Engineer: The target is calmodulin-like protein 3 from Haliotis, possibly just one domain of it, and the binder is a 64-residue minibinder.

Target sequence: MATSEELKNYEAFFDHADADKSGCLSIQELKKCLKNSGFDDQTILDMFVEFDKDGDRRVTKAEFLGALNKLPPSRLDEAKLRKAFKDIDKDGSGTLDAGEIKKALSSCGTKISDATAQRIIKEVDRDGDGKVNVNEFLALFRSQS

Starting binder: GPEEIERRLRRRIRELRREYGASAREIFLLMLLMLLYRVERDEKAEKKFEKYFEKVKKKYEENQ

Where do they meet?

Analyst: The structures and outcomes here are all computed, not measured. The site is mostly helical, with hydrophobic target residues such as L81, L105, I120 and F137 alongside charged ones such as D77, K80, R119 and E123. The binder lays its second helix across it.

Engineer: What happens to predicted binding if we go with A24G?

Analyst: It improves, and this mutant becomes the current lead. In the binder's second helix, A24 rests against target L81, whereas glycine only grazes target K80, L81 and A84. The backbone of binder A22 gains a hydrogen bond to target K80, so removing the methyl group may let the adjoining loop settle.

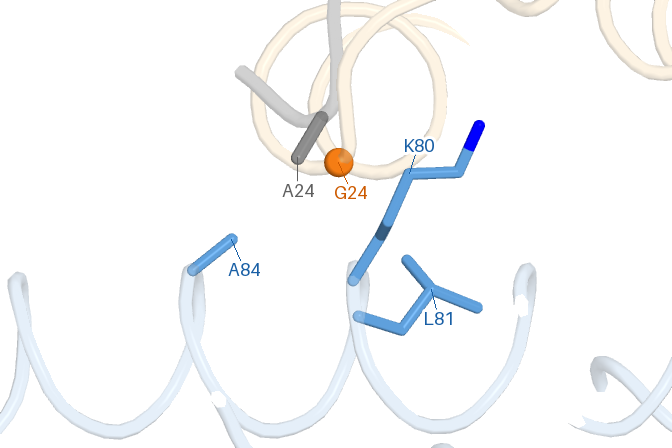
A24G near target K80, L81 and A84, with the old side chain in gray, the new in orange and target residues in blue. Here and below, any dashes link polar atoms that lie close in one sampled model; the text follows the consensus of the predictions, so the two can differ.

Engineer: Is G24Y expected to increase affinity for the target?

Analyst: No, a decrease is expected. Tyrosine hydrogen-bonds to target E6 and D77 and presses against K80 and L81, but binder A22 loses its backbone bond. The added contacts apparently don't repay the cost of fitting a ring here.

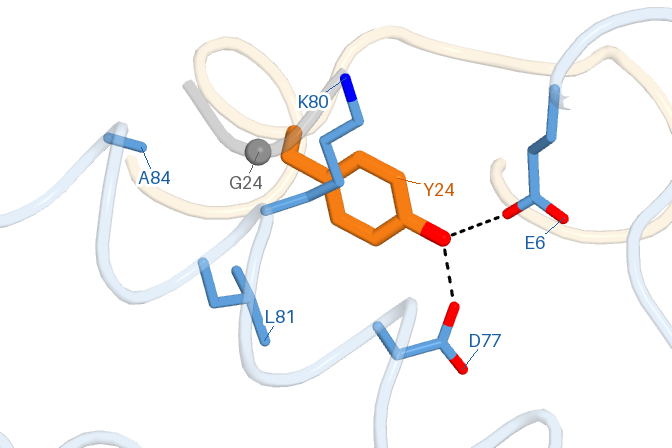
G24Y with target E6, D77, K80, L81 and A84.

Engineer: Evaluate I27W: is the predicted binder better, worse or equivalent?

Analyst: Worse, by the prediction. This second-helix position trades target L81 for D77, K80 and F141. Binder M31 also loses target L81, and binder A22 loses its backbone bond, suggesting that the bulky indole displaces its neighbors.

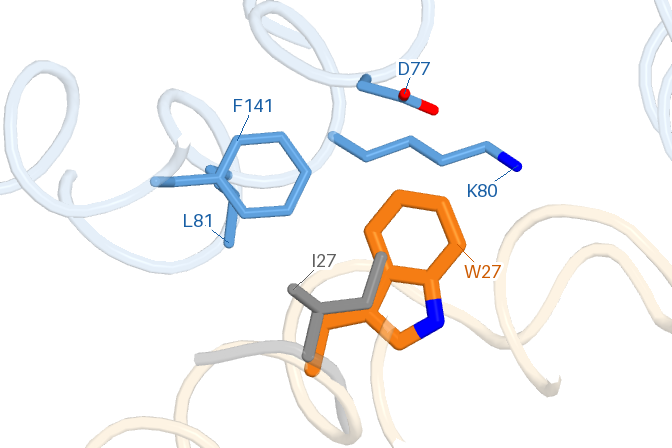
I27W with target D77, K80, L81 and F141.

Engineer: With R25Y/Y60E, is the binder predicted to become less sticky?

Analyst: Yes, less sticky in the prediction. On the second helix, Y25 keeps arginine's hydrogen bond to target S107 and adds contact with I88. On the third, E60 gives up tyrosine's contact with target E5, and might be repelled by it. Either mutation could be responsible.

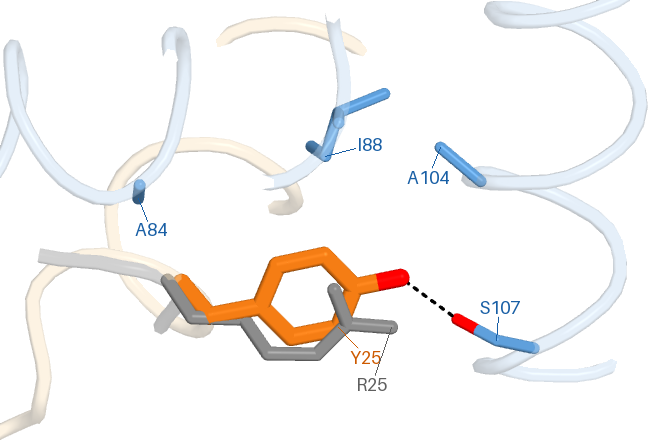
R25Y with target A84, I88, A104 and S107.

Engineer: What does F28Y do to modelled binding?

Analyst: Modelled binding gets weaker. Both rings reach from the second helix to target I88, L96 and F137. The added hydroxyl is probably costly to bury among such nonpolar side chains, and binder A22 again loses its bond to target K80.

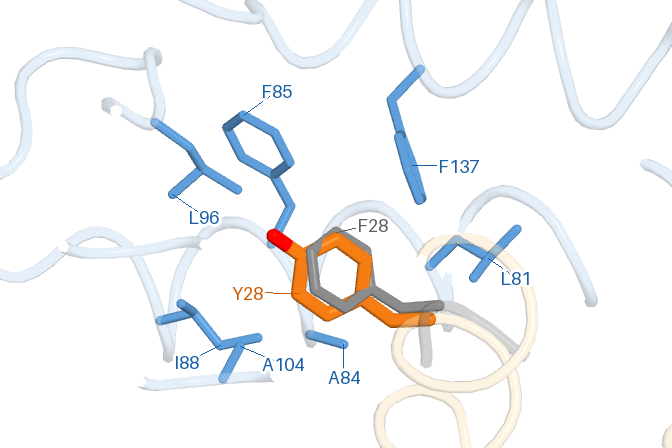
F28Y among target residues including I88, L96 and F137.

Engineer: Should we expect higher affinity from L33T/E40D?

Analyst: No, a large decrease is expected. Both sit on the second helix. Binder L33 nestles against target L105 and T110, while the smaller, more polar threonine only skims L105 and C108. Binder D40 gains a salt bridge to target R119, where glutamate merely brushes T116. Lost hydrophobic packing is a plausible cause, though neither mutation appears alone.

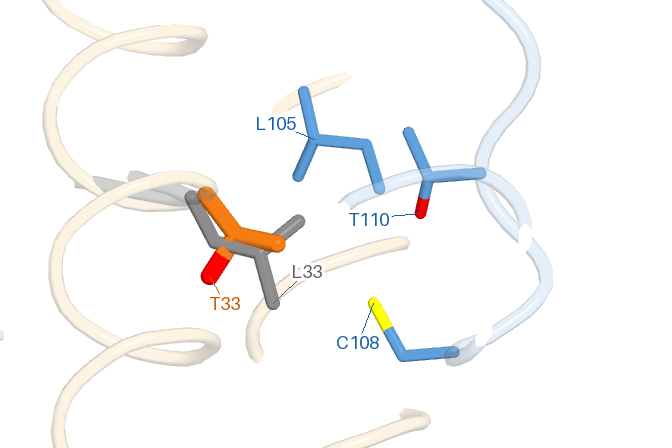
L33T with target L105, C108 and T110.

Engineer: How does R38A come out: a better, worse or equivalent predicted binder?

Analyst: About equivalent, so the current lead keeps its arginine. Binder R38, on the second helix, forms a salt bridge with target E123, and alanine has no lasting contact. The pair seems to add little, as is common when water competes for the charges.

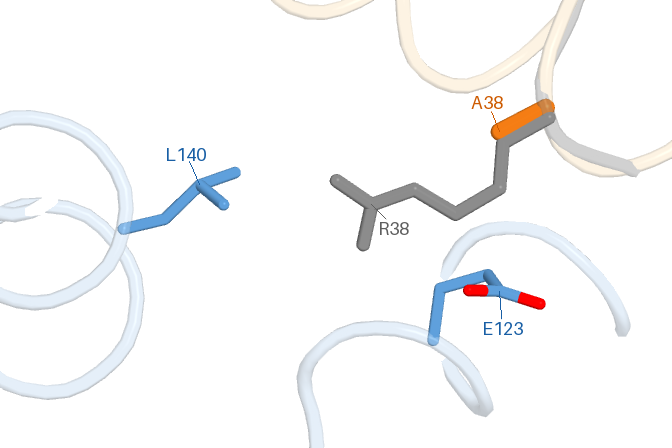
R38A with target E123 and L140.

Engineer: Does L32E make the binder less sticky in the prediction?

Analyst: No, it is predicted to be about equally sticky, and isn't kept. Glutamate meets target L105 from the second helix, as leucine does. Binder L29 gains target C108, while binder L35 loses target V124. A charge beside hydrophobic residues usually costs something, and the contacts don't explain this tolerance.

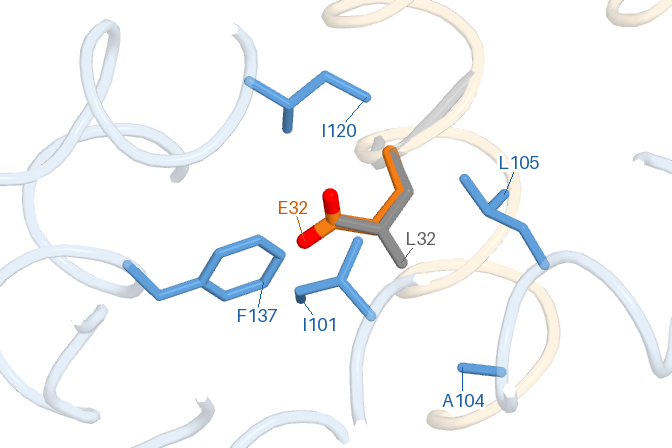
L32E with target I101, A104, L105, I120 and F137.

Engineer: What happens if we go with Y20Q/F28K?

Analyst: Predicted binding weakens. On the first helix, Q20 loses tyrosine's faint contact with target T3 and E5. Binder K28 still reaches target I88 and F137, but not L96. As with F28Y, a polar group may be unwelcome in that pocket, although Y20Q could contribute.

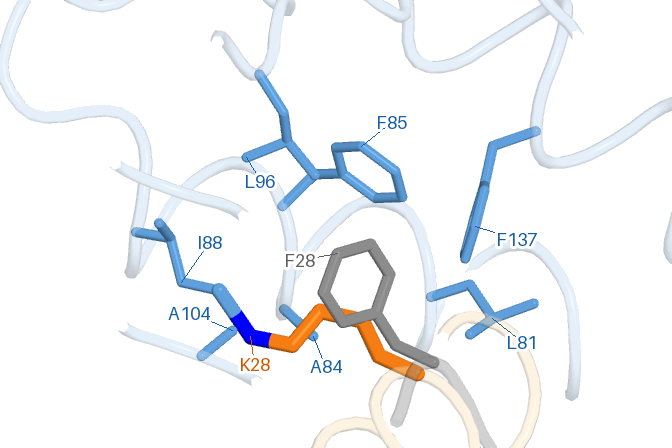
F28K among target residues including I88, L96 and F137.

Engineer: Is G21P/L35R expected to raise the affinity?

Analyst: No, a large drop is expected, and the binder sits differently. In the loop, proline loses glycine's light contacts with target T3, E5, E6 and K80. On the second helix, L35 lies against target I120, V124 and L140, whereas arginine ends up at D87, I88 and S107. A stiffened loop, a charge unsuited to the hydrophobic patch, or both could drive the move.

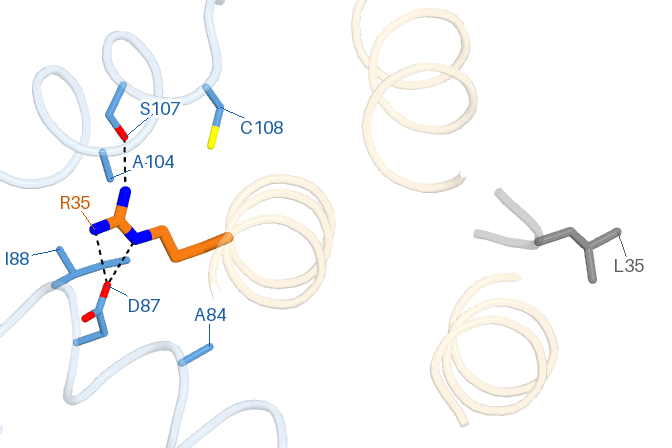
L35R with target D87, I88 and S107, the old binder laid onto the new pose.

Engineer: Evaluate K48R: better, worse or equivalent?

Analyst: Roughly equivalent in predicted binding, so lysine stays. Both side chains reach target T110 from the third helix. Arginine adds a hydrogen bond to the backbone of target K111, which perhaps only replaces one with water.

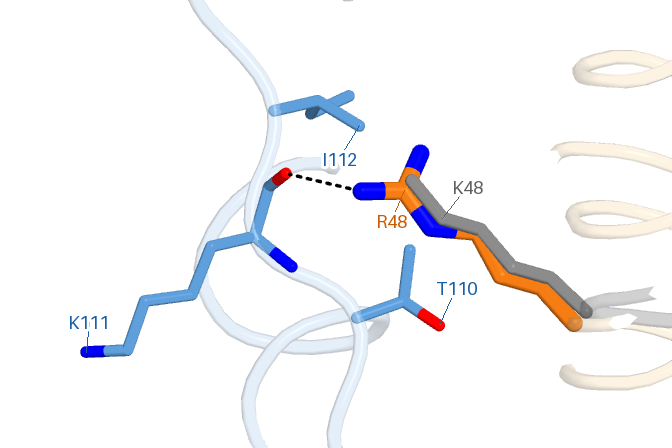
K48R with target T110, K111 and I112.

Engineer: With G24E, does the modelled binder become less sticky?

Analyst: Yes, it is modelled as less sticky. Glutamate leans on target K80, with no salt bridge, in place of glycine's glancing contacts. Binder A22 loses its backbone bond to that lysine, as it does with G24Y, which suggests that a side chain here gets in the way.

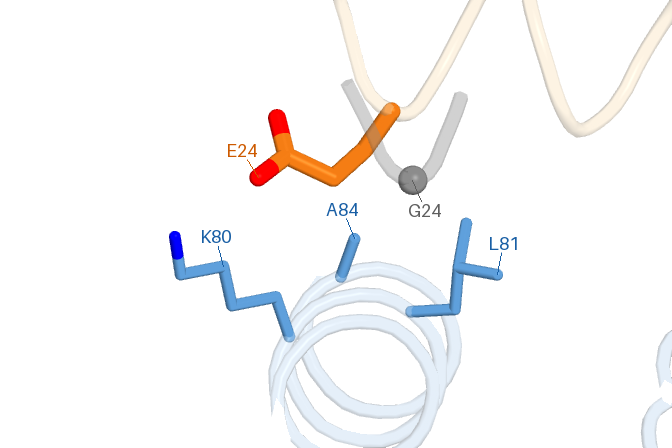
G24E with target K80, L81 and A84.

Engineer: What happens to computed binding with G24A/Y52I?

Analyst: It gets much weaker. The restored alanine presses on target K80, and the backbone bond from binder A22 disappears. On the third helix, isoleucine keeps tyrosine's contact with target C108. The earlier comparison of alanine with glycine implicates G24A, but Y52I may account for part of the drop.

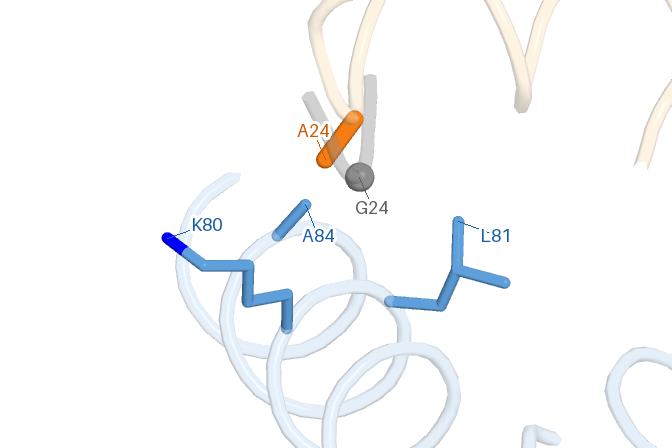
G24A with target K80, L81 and A84.

Engineer: Is A22V/L36H expected to increase the affinity?

Analyst: Yes, an increase is expected, and both mutations join A24G in the current lead. In the binder's loop, V22 keeps the backbone bond to target K80, and binder G21 adds its own. On the second helix, H36 retains leucine's contact with target I112 but loses I120. A better-seated loop may outweigh that loss, though the two mutations' effects can't be separated.

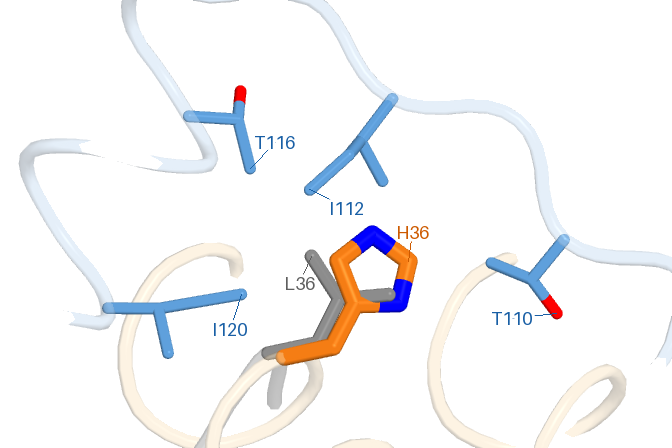
L36H with target T110, I112, T116 and I120.

Engineer: Is R17H/R25H a better, worse or equivalent binder in the prediction?

Analyst: A far worse predicted binder. On the first helix, R17 forms a salt bridge with target D77 and touches F141, while histidine hydrogen-bonds to D77 and touches K80. Binder H25 swaps the hydrogen bond to target S107 for contact with I88. Histidine is shorter and mostly neutral, so it probably can't stand in for arginine at one or both positions.

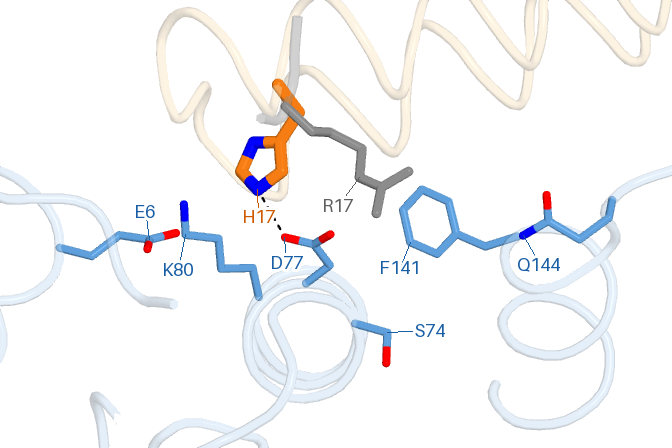
R17H among target residues including D77, K80 and F141.

Engineer: Would R18L/E40I be predicted to make it less sticky?

Analyst: No, predicted stickiness is about the same, and neither is carried forward. On the first helix, L18 meets target P73, where arginine just brushes T3. Binder I40 touches target T116 but gives up glutamate's hydrogen bond to it and the salt bridge to R119. Those polar links may be worth little, or the new packing may offset them.

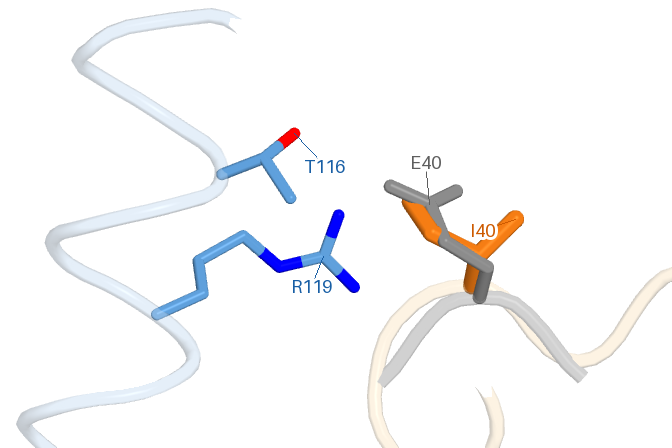
E40I with target T116 and R119.

Engineer: What happens to binding with I27L?

Analyst: Nothing much in the prediction, so isoleucine stays. Both isomers contact target D77, L81 and F141. Taken with I27W, this suggests that size matters more here than branching.

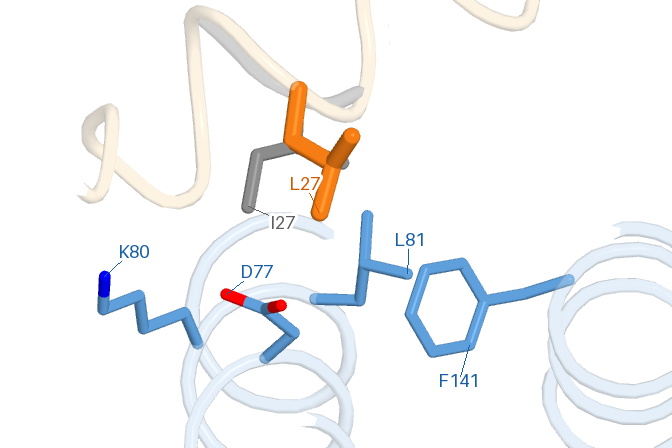
I27L with target D77, K80, L81 and F141.

Engineer: Do we expect V39K to increase the affinity?

Analyst: No, a decrease is expected. On the second helix, V39 fits against target R119, I120 and E123, and its backbone hydrogen-bonds to R119. Lysine still touches R119 and I120 and forms a salt bridge with E123, but loses the backbone bond. The compact valine's fit seems worth more than the charge pair.

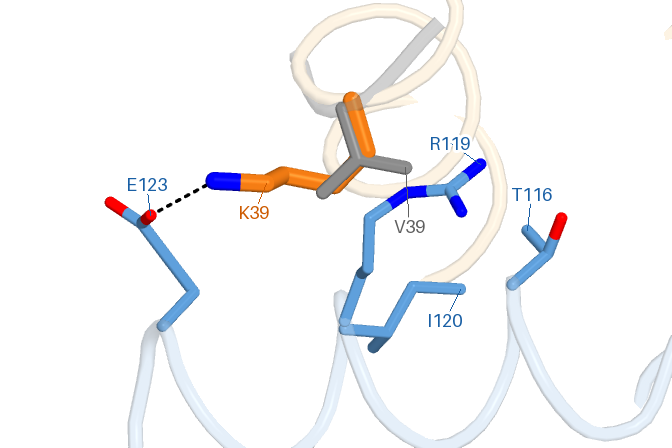
V39K with target T116, R119, I120 and E123.

Engineer: Evaluate E19Q: better, worse or equivalent?

Analyst: Predicted to be equivalent, so the current lead is unchanged. Either side chain on the first helix scarcely reaches target T3, so removing the charge probably disturbs little.

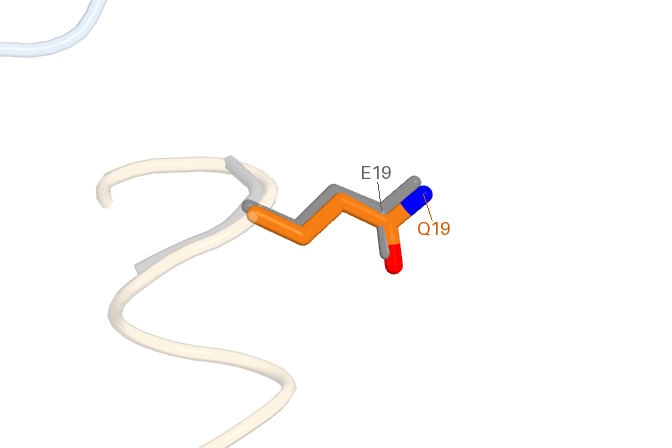
E19Q, with no target residue close enough to be drawn.

Engineer: Which design is best overall?

Analyst: The one carrying A22V/A24G/L36H. It is predicted to bind far better than the start, and its interface is modelled with confidence.

Final binder: GPEEIERRLRRRIRELRREYGVSGREIFLLMLLMLHYRVERDEKAEKKFEKYFEKVKKKYEENQ

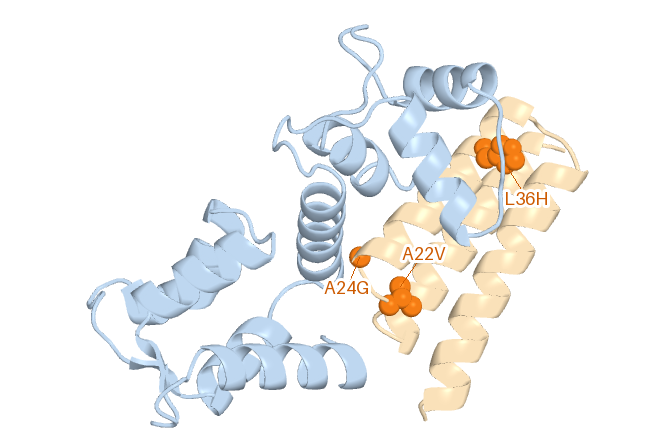
The whole final complex, with the target in pale blue, the binder in pale orange and side chains that differ from the start as orange spheres.

Engineer: So what does this target want from a binder?

Analyst: The predictions favor a helix with a largely hydrophobic face. That means a plain phenyl ring at binder position 28 for target I88, L96 and F137, a medium aliphatic side chain at 27 for target L81 and F141, and a compact valine at 39 beside target R119 and I120. Binder L33, on target L105, and binder L35, on target I120 and L140, also look worth keeping, though that evidence comes from paired mutations. The same caution applies to binder R17 and R25, which reach target D77 and S107.

They also favor glycine at binder position 24, with the preceding loop offering its backbone to target K80, and binder V22 and H36 as a pair. Binder positions 18, 19, 32, 38, 40 and 48 tolerate the mutations tried. What the predictions disfavor is a side chain at 24, a bulky ring at 27, a polar group at 28, and new side-chain contacts that come at the expense of the backbone bonds to target K80 or R119.